Scientist: What surface of the target does the binder cover?

Colleague: A patch of strands and adjoining loops on a YcnI-like domain-containing protein from Actinomycetota. The binder, an 87-residue minibinder, lays its second and third helices across it.

Scientist: The target sequence is MSARRFAAVLGGLALTASLGLASASPASAHATIQLYGGKATAGGYGALWMRIPHGCEGSPTLRVVITVPASFGSAKPQMIGGWRSKVLARPDGSRLVVWNATGAPLRDDEFQDFGISVKWPSAEGVVLLPTVQTCEEGKVAWVDPDPAADHPAPRVTVAAASSTGH

The starting binder is SEEEAARRRREILRQYREFLRLLQENKGNPAAKPEVVEQGRKFLKAVRQFFKDNRDRLQQGGATEEDRELYEKFGEALDALDELLAA

Structure prediction before any mutation:
């Protein structure tokens, strides 16, 4: 059990009042890809989970669109209760993996992972999966290739396949 | 009120049907694309205003089956617009 939990209870209440203006870490506030201990091995099969961490300046999320580059061999959306998914093929071979809310939206104070079962690209390296979330009001386009930008595109690093029969 | 919400939903769904009509009538006609997009965005704007005006009820589990139809059509219209604008 971490000693940090007990220290925060005993002494920190007055110190944490009204510090909501403290900058959140950009990584904790960004849409990111979770692998949950999995490995993105070139040409192999796996899954990724796009985490939508909040709404659009407080507005809840109704729709998530993930652009899966043509280099992926397949992309199958996770079934998620309360959402309807579809895959829209593009002329350049990329796919839009879409979830639309079918009832209650994703609240700003909640997060949701949106999973895709994939065949990883055959080439190693960093691959961007630009993601657009549409809210009841506004949108956030996680499309910037610069990881230091305000809204960087989520990304995954594809690792080389083992030559010895993985 | 529920009566006002029902009237607004019916008007909004009429705008959706007009959008579908324009999509069908102008299938494969790039010259009509701006008109079709405008009608789709008009529908989306109306739905967004409805969500805004009803936010508390919708977020607290008060969505009716008729409200859920608006969520579905909102997503379908966004799908259709993405297809149209990517062409």

How far can we trust the comparisons?

Colleague: Every structure is modelled, and every verdict on binding is a prediction from that model, never a measurement.

Scientist: The start is our working design. Do Q59K, R68N, F74E and D79M together make its association less stable?

Colleague: Yes, far less stable, by prediction, with no reliable pose. Binder Phe74 originally rests on target Leu62, and binder Asp79 forms salt bridges with target Arg63 and Lys86. Putting charge beside the leucine and removing those bridges could both hurt.

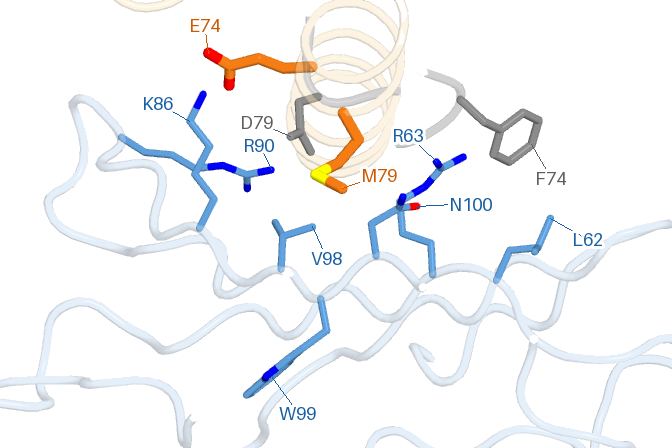
D79M and F74E near target Leu62, Arg63 and Lys86, with old side chains gray, new ones orange and target residues blue. Throughout, dashed lines are the polar contacts of just the one model drawn; some don't hold up in repeat predictions, and the text doesn't count them.

Scientist: Can a candidate with F51L, L58V, D79E and A86G out-bind the working design?

Colleague: No, it is predicted to fall far short, and its placement is uncertain. Glutamate keeps the charge at binder position 79 but lengthens the reach, while glycine can loosen helix 3. No single mutation can be blamed.

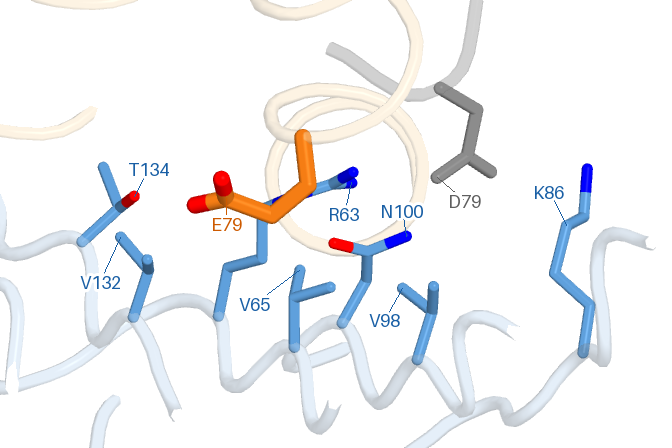
D79E, laid onto the earlier pose, near target Arg63 and Lys86.

Scientist: Take D79N alone: better binder, worse or equivalent?

Colleague: A worse binder in the model, without a dependable pose. Asparagine is about aspartate's size but neutral, so it probably gives up the attraction to target Arg63 and Lys86 while offering little in exchange.

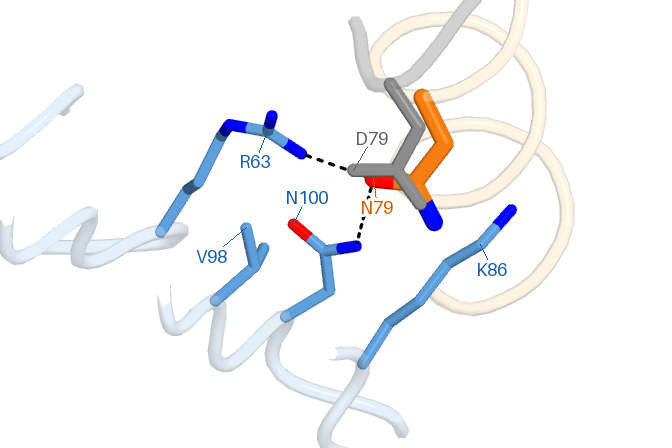
D79N beside target Arg63 and Lys86.

Scientist: What would K52G with Y71F do to target engagement?

Colleague: Weaker engagement is predicted, with no settled pose. Binder Lys52 only grazes target Glu137, but glycine may destabilize helix 2. Binder Tyr71 lies against target Leu62, Thr102, Gly103 and Pro105, and phenylalanine removes its hydroxyl. Either change could matter.

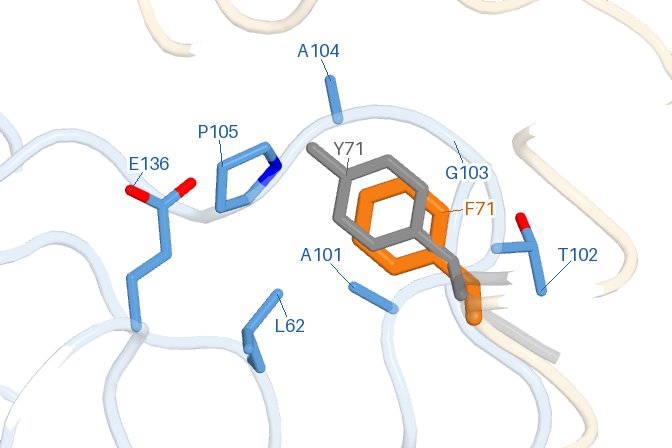
Y71F among target Leu62, Thr102, Gly103 and Pro105.

Scientist: Do R68D, Y71W, E72F and D79N destabilize the complex?

Colleague: Yes, severely, according to the model, which cannot place this candidate confidently. Besides repeating D79N, it removes the acid that pairs binder Glu72 with target Arg84 and puts a bulkier ring at binder position 71.

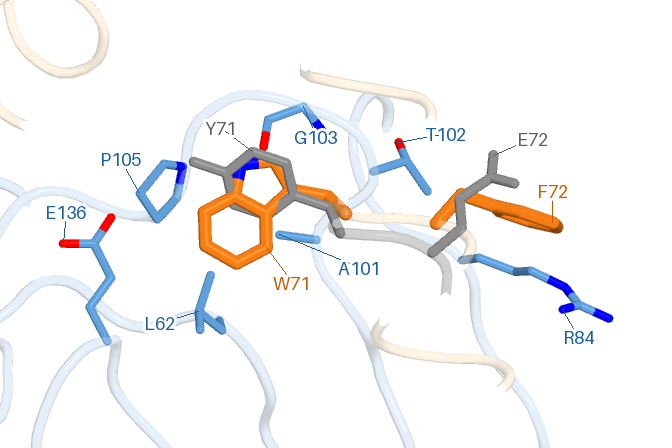
Y71W and E72F near target Leu62, Arg84 and Pro105.

Scientist: Can K52I with F74Y outdo the working design?

Colleague: No, its predicted binding falls short, and the pose is unresolved. Tyrosine adds a polar hydroxyl where binder Phe74 meets the nonpolar target Leu62. That may be costly, though isoleucine also removes a positive charge near target Glu137.

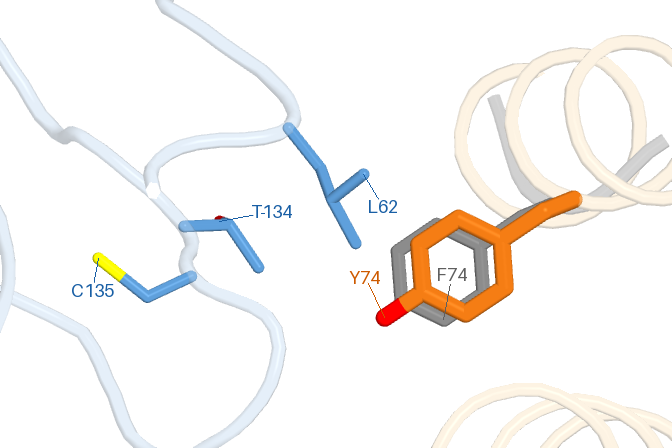
F74Y near target Leu62, Thr134 and Cys135.

Scientist: How would you rate R48K, F51L, L78D and E83L?

Colleague: As a worse predicted binder, lacking a trustworthy pose. Beforehand, binder Arg48 touches target Glu136, binder Phe51 touches target Leu62 and Glu136, and binder Leu78 leans on target Arg63. Aspartate might pair with that arginine, but any benefit is invisible in this combination.

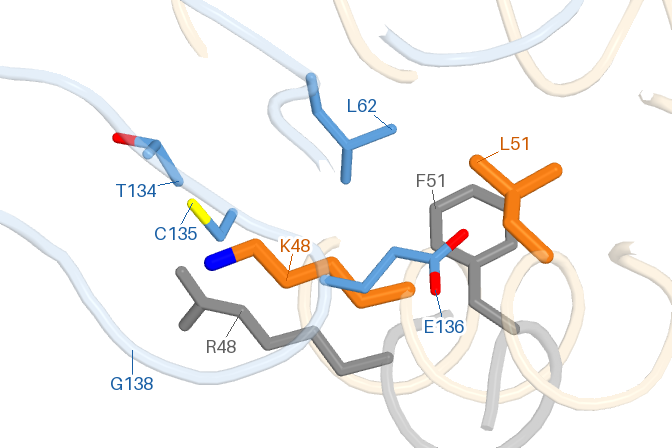
R48K and F51L near target Leu62 and Glu136.

Scientist: What engagement do you expect from R48Q with D79F?

Colleague: Much stronger predicted engagement, so this becomes the working design. In helix 2, Gln48 hydrogen-bonds to the backbone of target Cys135. In helix 3, Phe79 trades aspartate's salt bridges for packing across target Arg84, Ser85, Lys86, Val98 and Asn100. Arginine and lysine have long hydrocarbon stems, which may explain why a ring suits this charged patch. Binder Arg55 also switches from target Glu136 to Glu137. The two mutations share the credit.

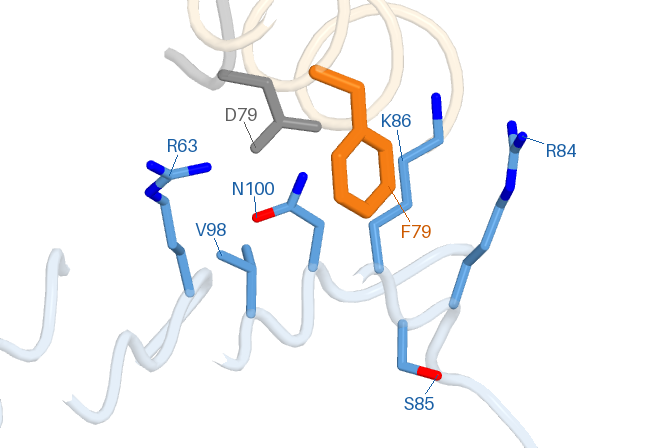
D79F against target Arg84, Ser85, Lys86, Val98 and Asn100.

Scientist: Does K52R make that association less stable?

Colleague: Yes, computed stability drops. Binder Lys52 now both packs against target Glu137 and forms a salt bridge with it. Arginine keeps only the packing, which suggests that geometry matters as well as charge.

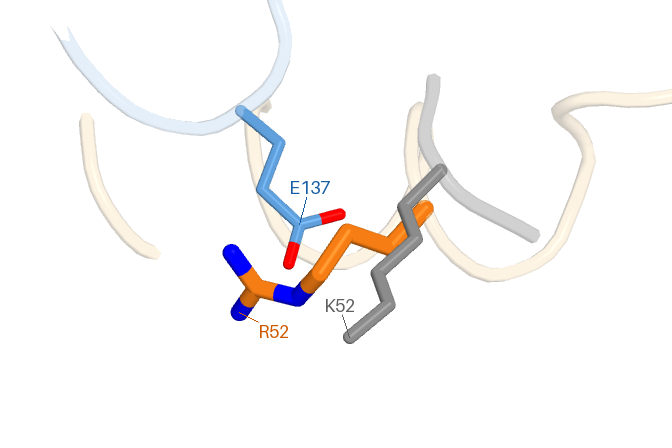
K52R beside target Glu137.

Scientist: Can F79W out-bind the working design?

Colleague: No, it is predicted to fall well short. Of the target residues under the binder's phenylalanine, tryptophan retains only Lys86. The larger ring apparently cannot settle into the same space.

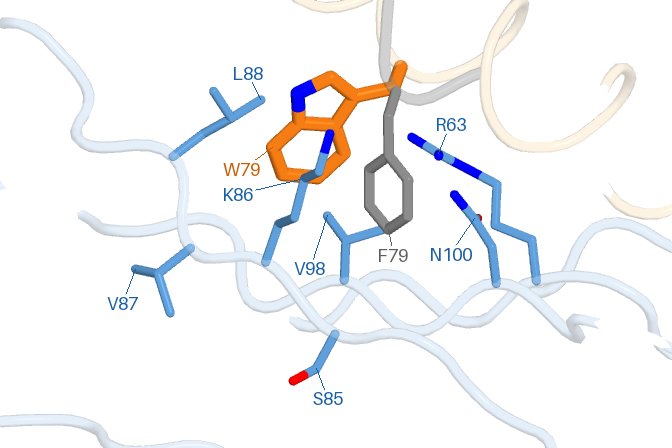
F79W near target Lys86, Val98 and Asn100.

Scientist: Is Y71H with G75Q better, worse or equivalent?

Colleague: Far worse by prediction, with no credible pose. Binder Tyr71 here packs on target Leu62, Gly103 and Pro105 and hydrogen-bonds to Glu136, which the shorter histidine may not reach. Binder Gly75 sits close enough for its backbone to hydrogen-bond to target Asn100, so glutamine could crowd that spot.

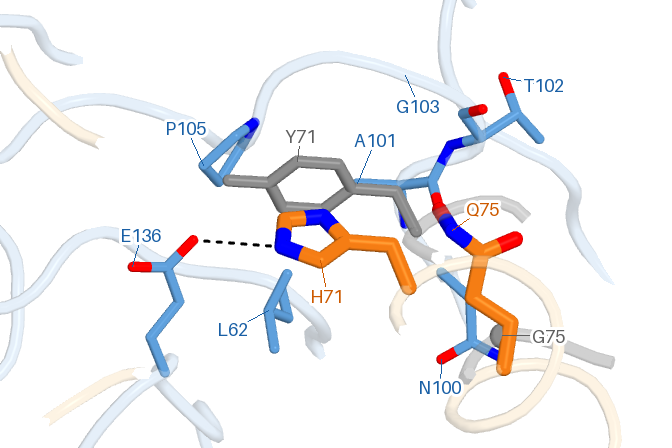
Y71H and G75Q near target Leu62, Asn100 and Glu136.

Scientist: What follows for engagement from A63P?

Colleague: Stronger engagement is predicted, and the mutation joins the working design. Binder Ala63, in the loop between helices 2 and 3, has no lasting target contact, whereas proline brushes target Gly103 and Ala104. So light a touch explains little, but proline may also stiffen the loop.

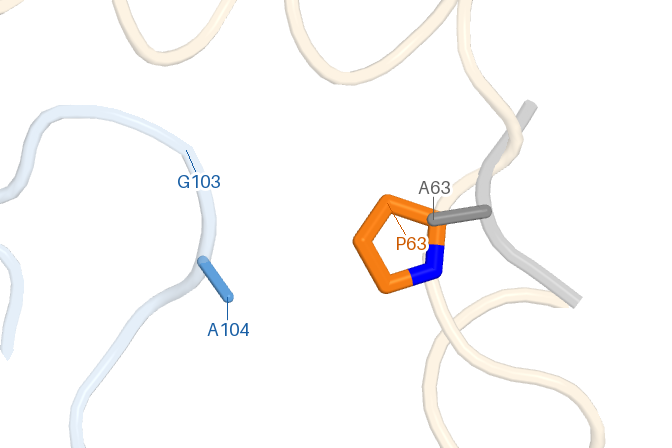
A63P beside target Gly103 and Ala104.

Scientist: With that proline present, does F79W destabilize the association?

Colleague: Yes, modelled stability falls sharply. Tryptophan this time keeps target Arg84, Ser85, Lys86 and Asn100 but misses Val98, and binder Leu78 loses target Asn100. Both tryptophan candidates miss Val98, suggesting that fit counts for more than ring size.

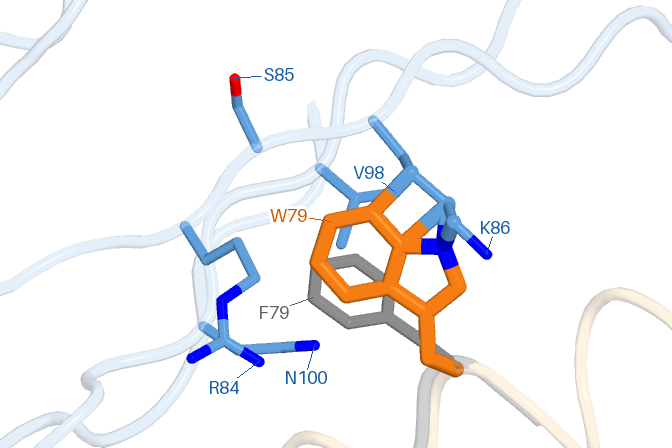
F79W near target Arg84, Lys86, Val98 and Asn100.

Scientist: Can R68K, F79Y, D82K and A86Y beat the working design?

Colleague: No, predicted binding is weaker, and the binder adopts a different pose. Its Tyr79 now meets target Glu124 and Gly125, while its Lys68 lands near the like-charged target Arg90. Binder Lys82 and Tyr86 make no sustained contact. Reversing the charge of binder Asp82, which pairs with target Arg63, plausibly contributes to the move.

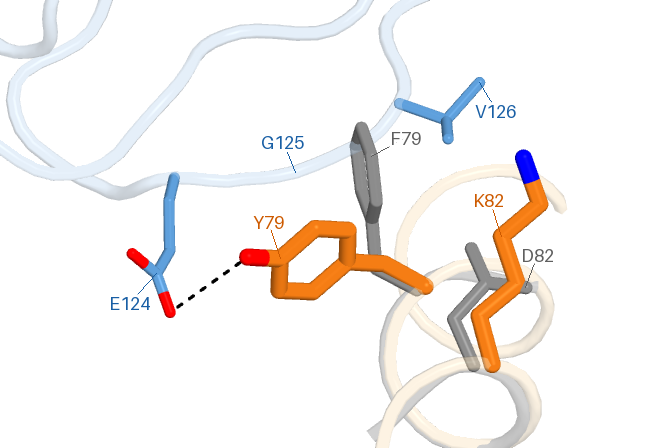
F79Y and D82K, with the old binder laid onto the new pose, and target Glu124, Gly125 and Val126 drawn.

Scientist: How do you judge R17D, Q59E, L78S and E83V?

Colleague: A better binder by prediction, and all four enter the working design. In helix 3, Val83 exchanges a salt bridge with target Lys86 for nonpolar packing on Leu88, and Ser78 keeps target Arg63 but gives up Asn100. Binder Asp17 and Glu59 have no steady target partners. Binder Arg55 regains its bridge to target Glu136, while binder Tyr71 and Gly75 lose their hydrogen bonds. These mixed changes single out no cause.

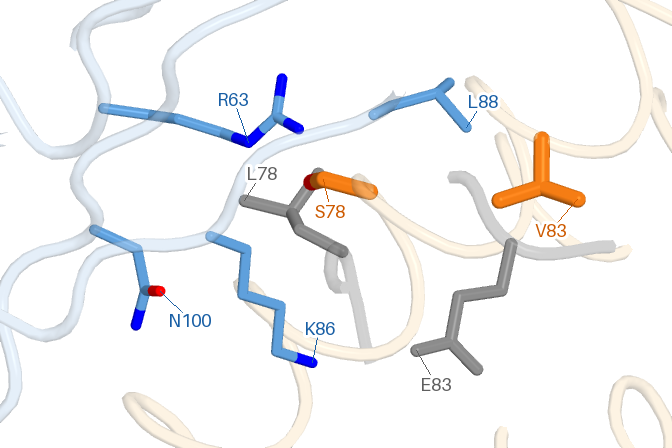
L78S and E83V near target Arg63, Lys86, Leu88 and Asn100.

Scientist: What do you predict for engagement with F51L and L58M?

Colleague: Probably stronger engagement, and both mutations are kept. In helix 2, Leu51 touches target Leu62 and Glu136 just as phenylalanine does, Met58 makes no consistent target contact, and binder Tyr71 loses target Pro105. The contacts don't explain the gain. F51L also appears in two losing candidates, a reminder that a combination's result says little about each member.

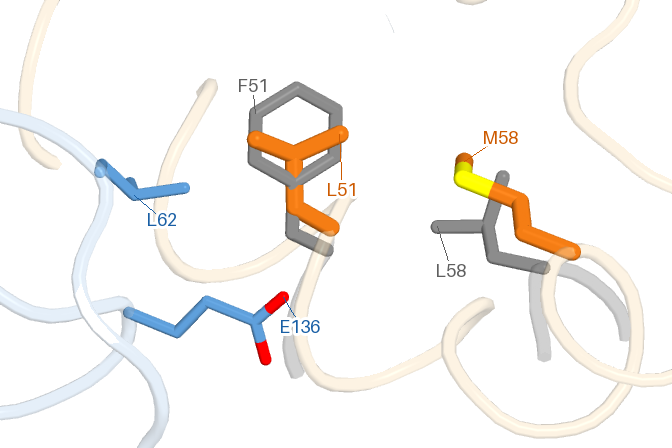
F51L and L58M, with target Leu62 and Glu136.

Scientist: Which design is best overall?

Colleague: That one, predicted to bind far better than the start, with a confidently modelled interface. Its sequence is SEEEAARRRREILRQYDEFLRLLQENKGNPAAKPEVVEQGRKFLKAVQQFLKDNRDRMEQGGPTEEDRELYEKFGEASFALDVLLAA

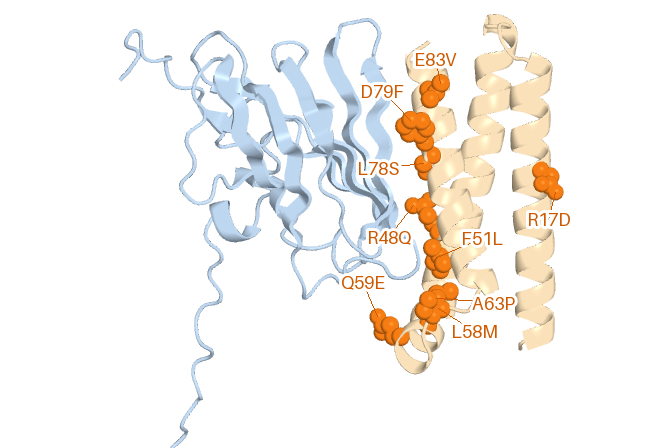
The final complex, with the target pale blue, the binder pale orange and side chains that differ from the start as orange spheres.

Scientist: So what does this target want from a binder?

Colleague: The predictions favor nonpolar packing flanked by well-placed charges. Binder Leu51, Tyr71 and Phe74 gather around target Leu62. Binder Phe79 ends up on target Lys86, Val87 and Leu88, with binder Val83 also covering Leu88. Binder Lys52, Arg55 and Asp82 pair with target Glu137, Glu136 and Arg63, respectively. Binder Gln48 hydrogen-bonds to the backbone of target Cys135, a small serine suffices at binder position 78, and proline suits the loop at binder position 63.

On the binder, the clearest things to avoid are tryptophan at 79, asparagine in place of the original aspartate there, and arginine at 52. Replacing Tyr71 or Phe74, enlarging Gly75 and reversing the charge of Asp82 also look unfavorable, though those predictions come only from combined mutations.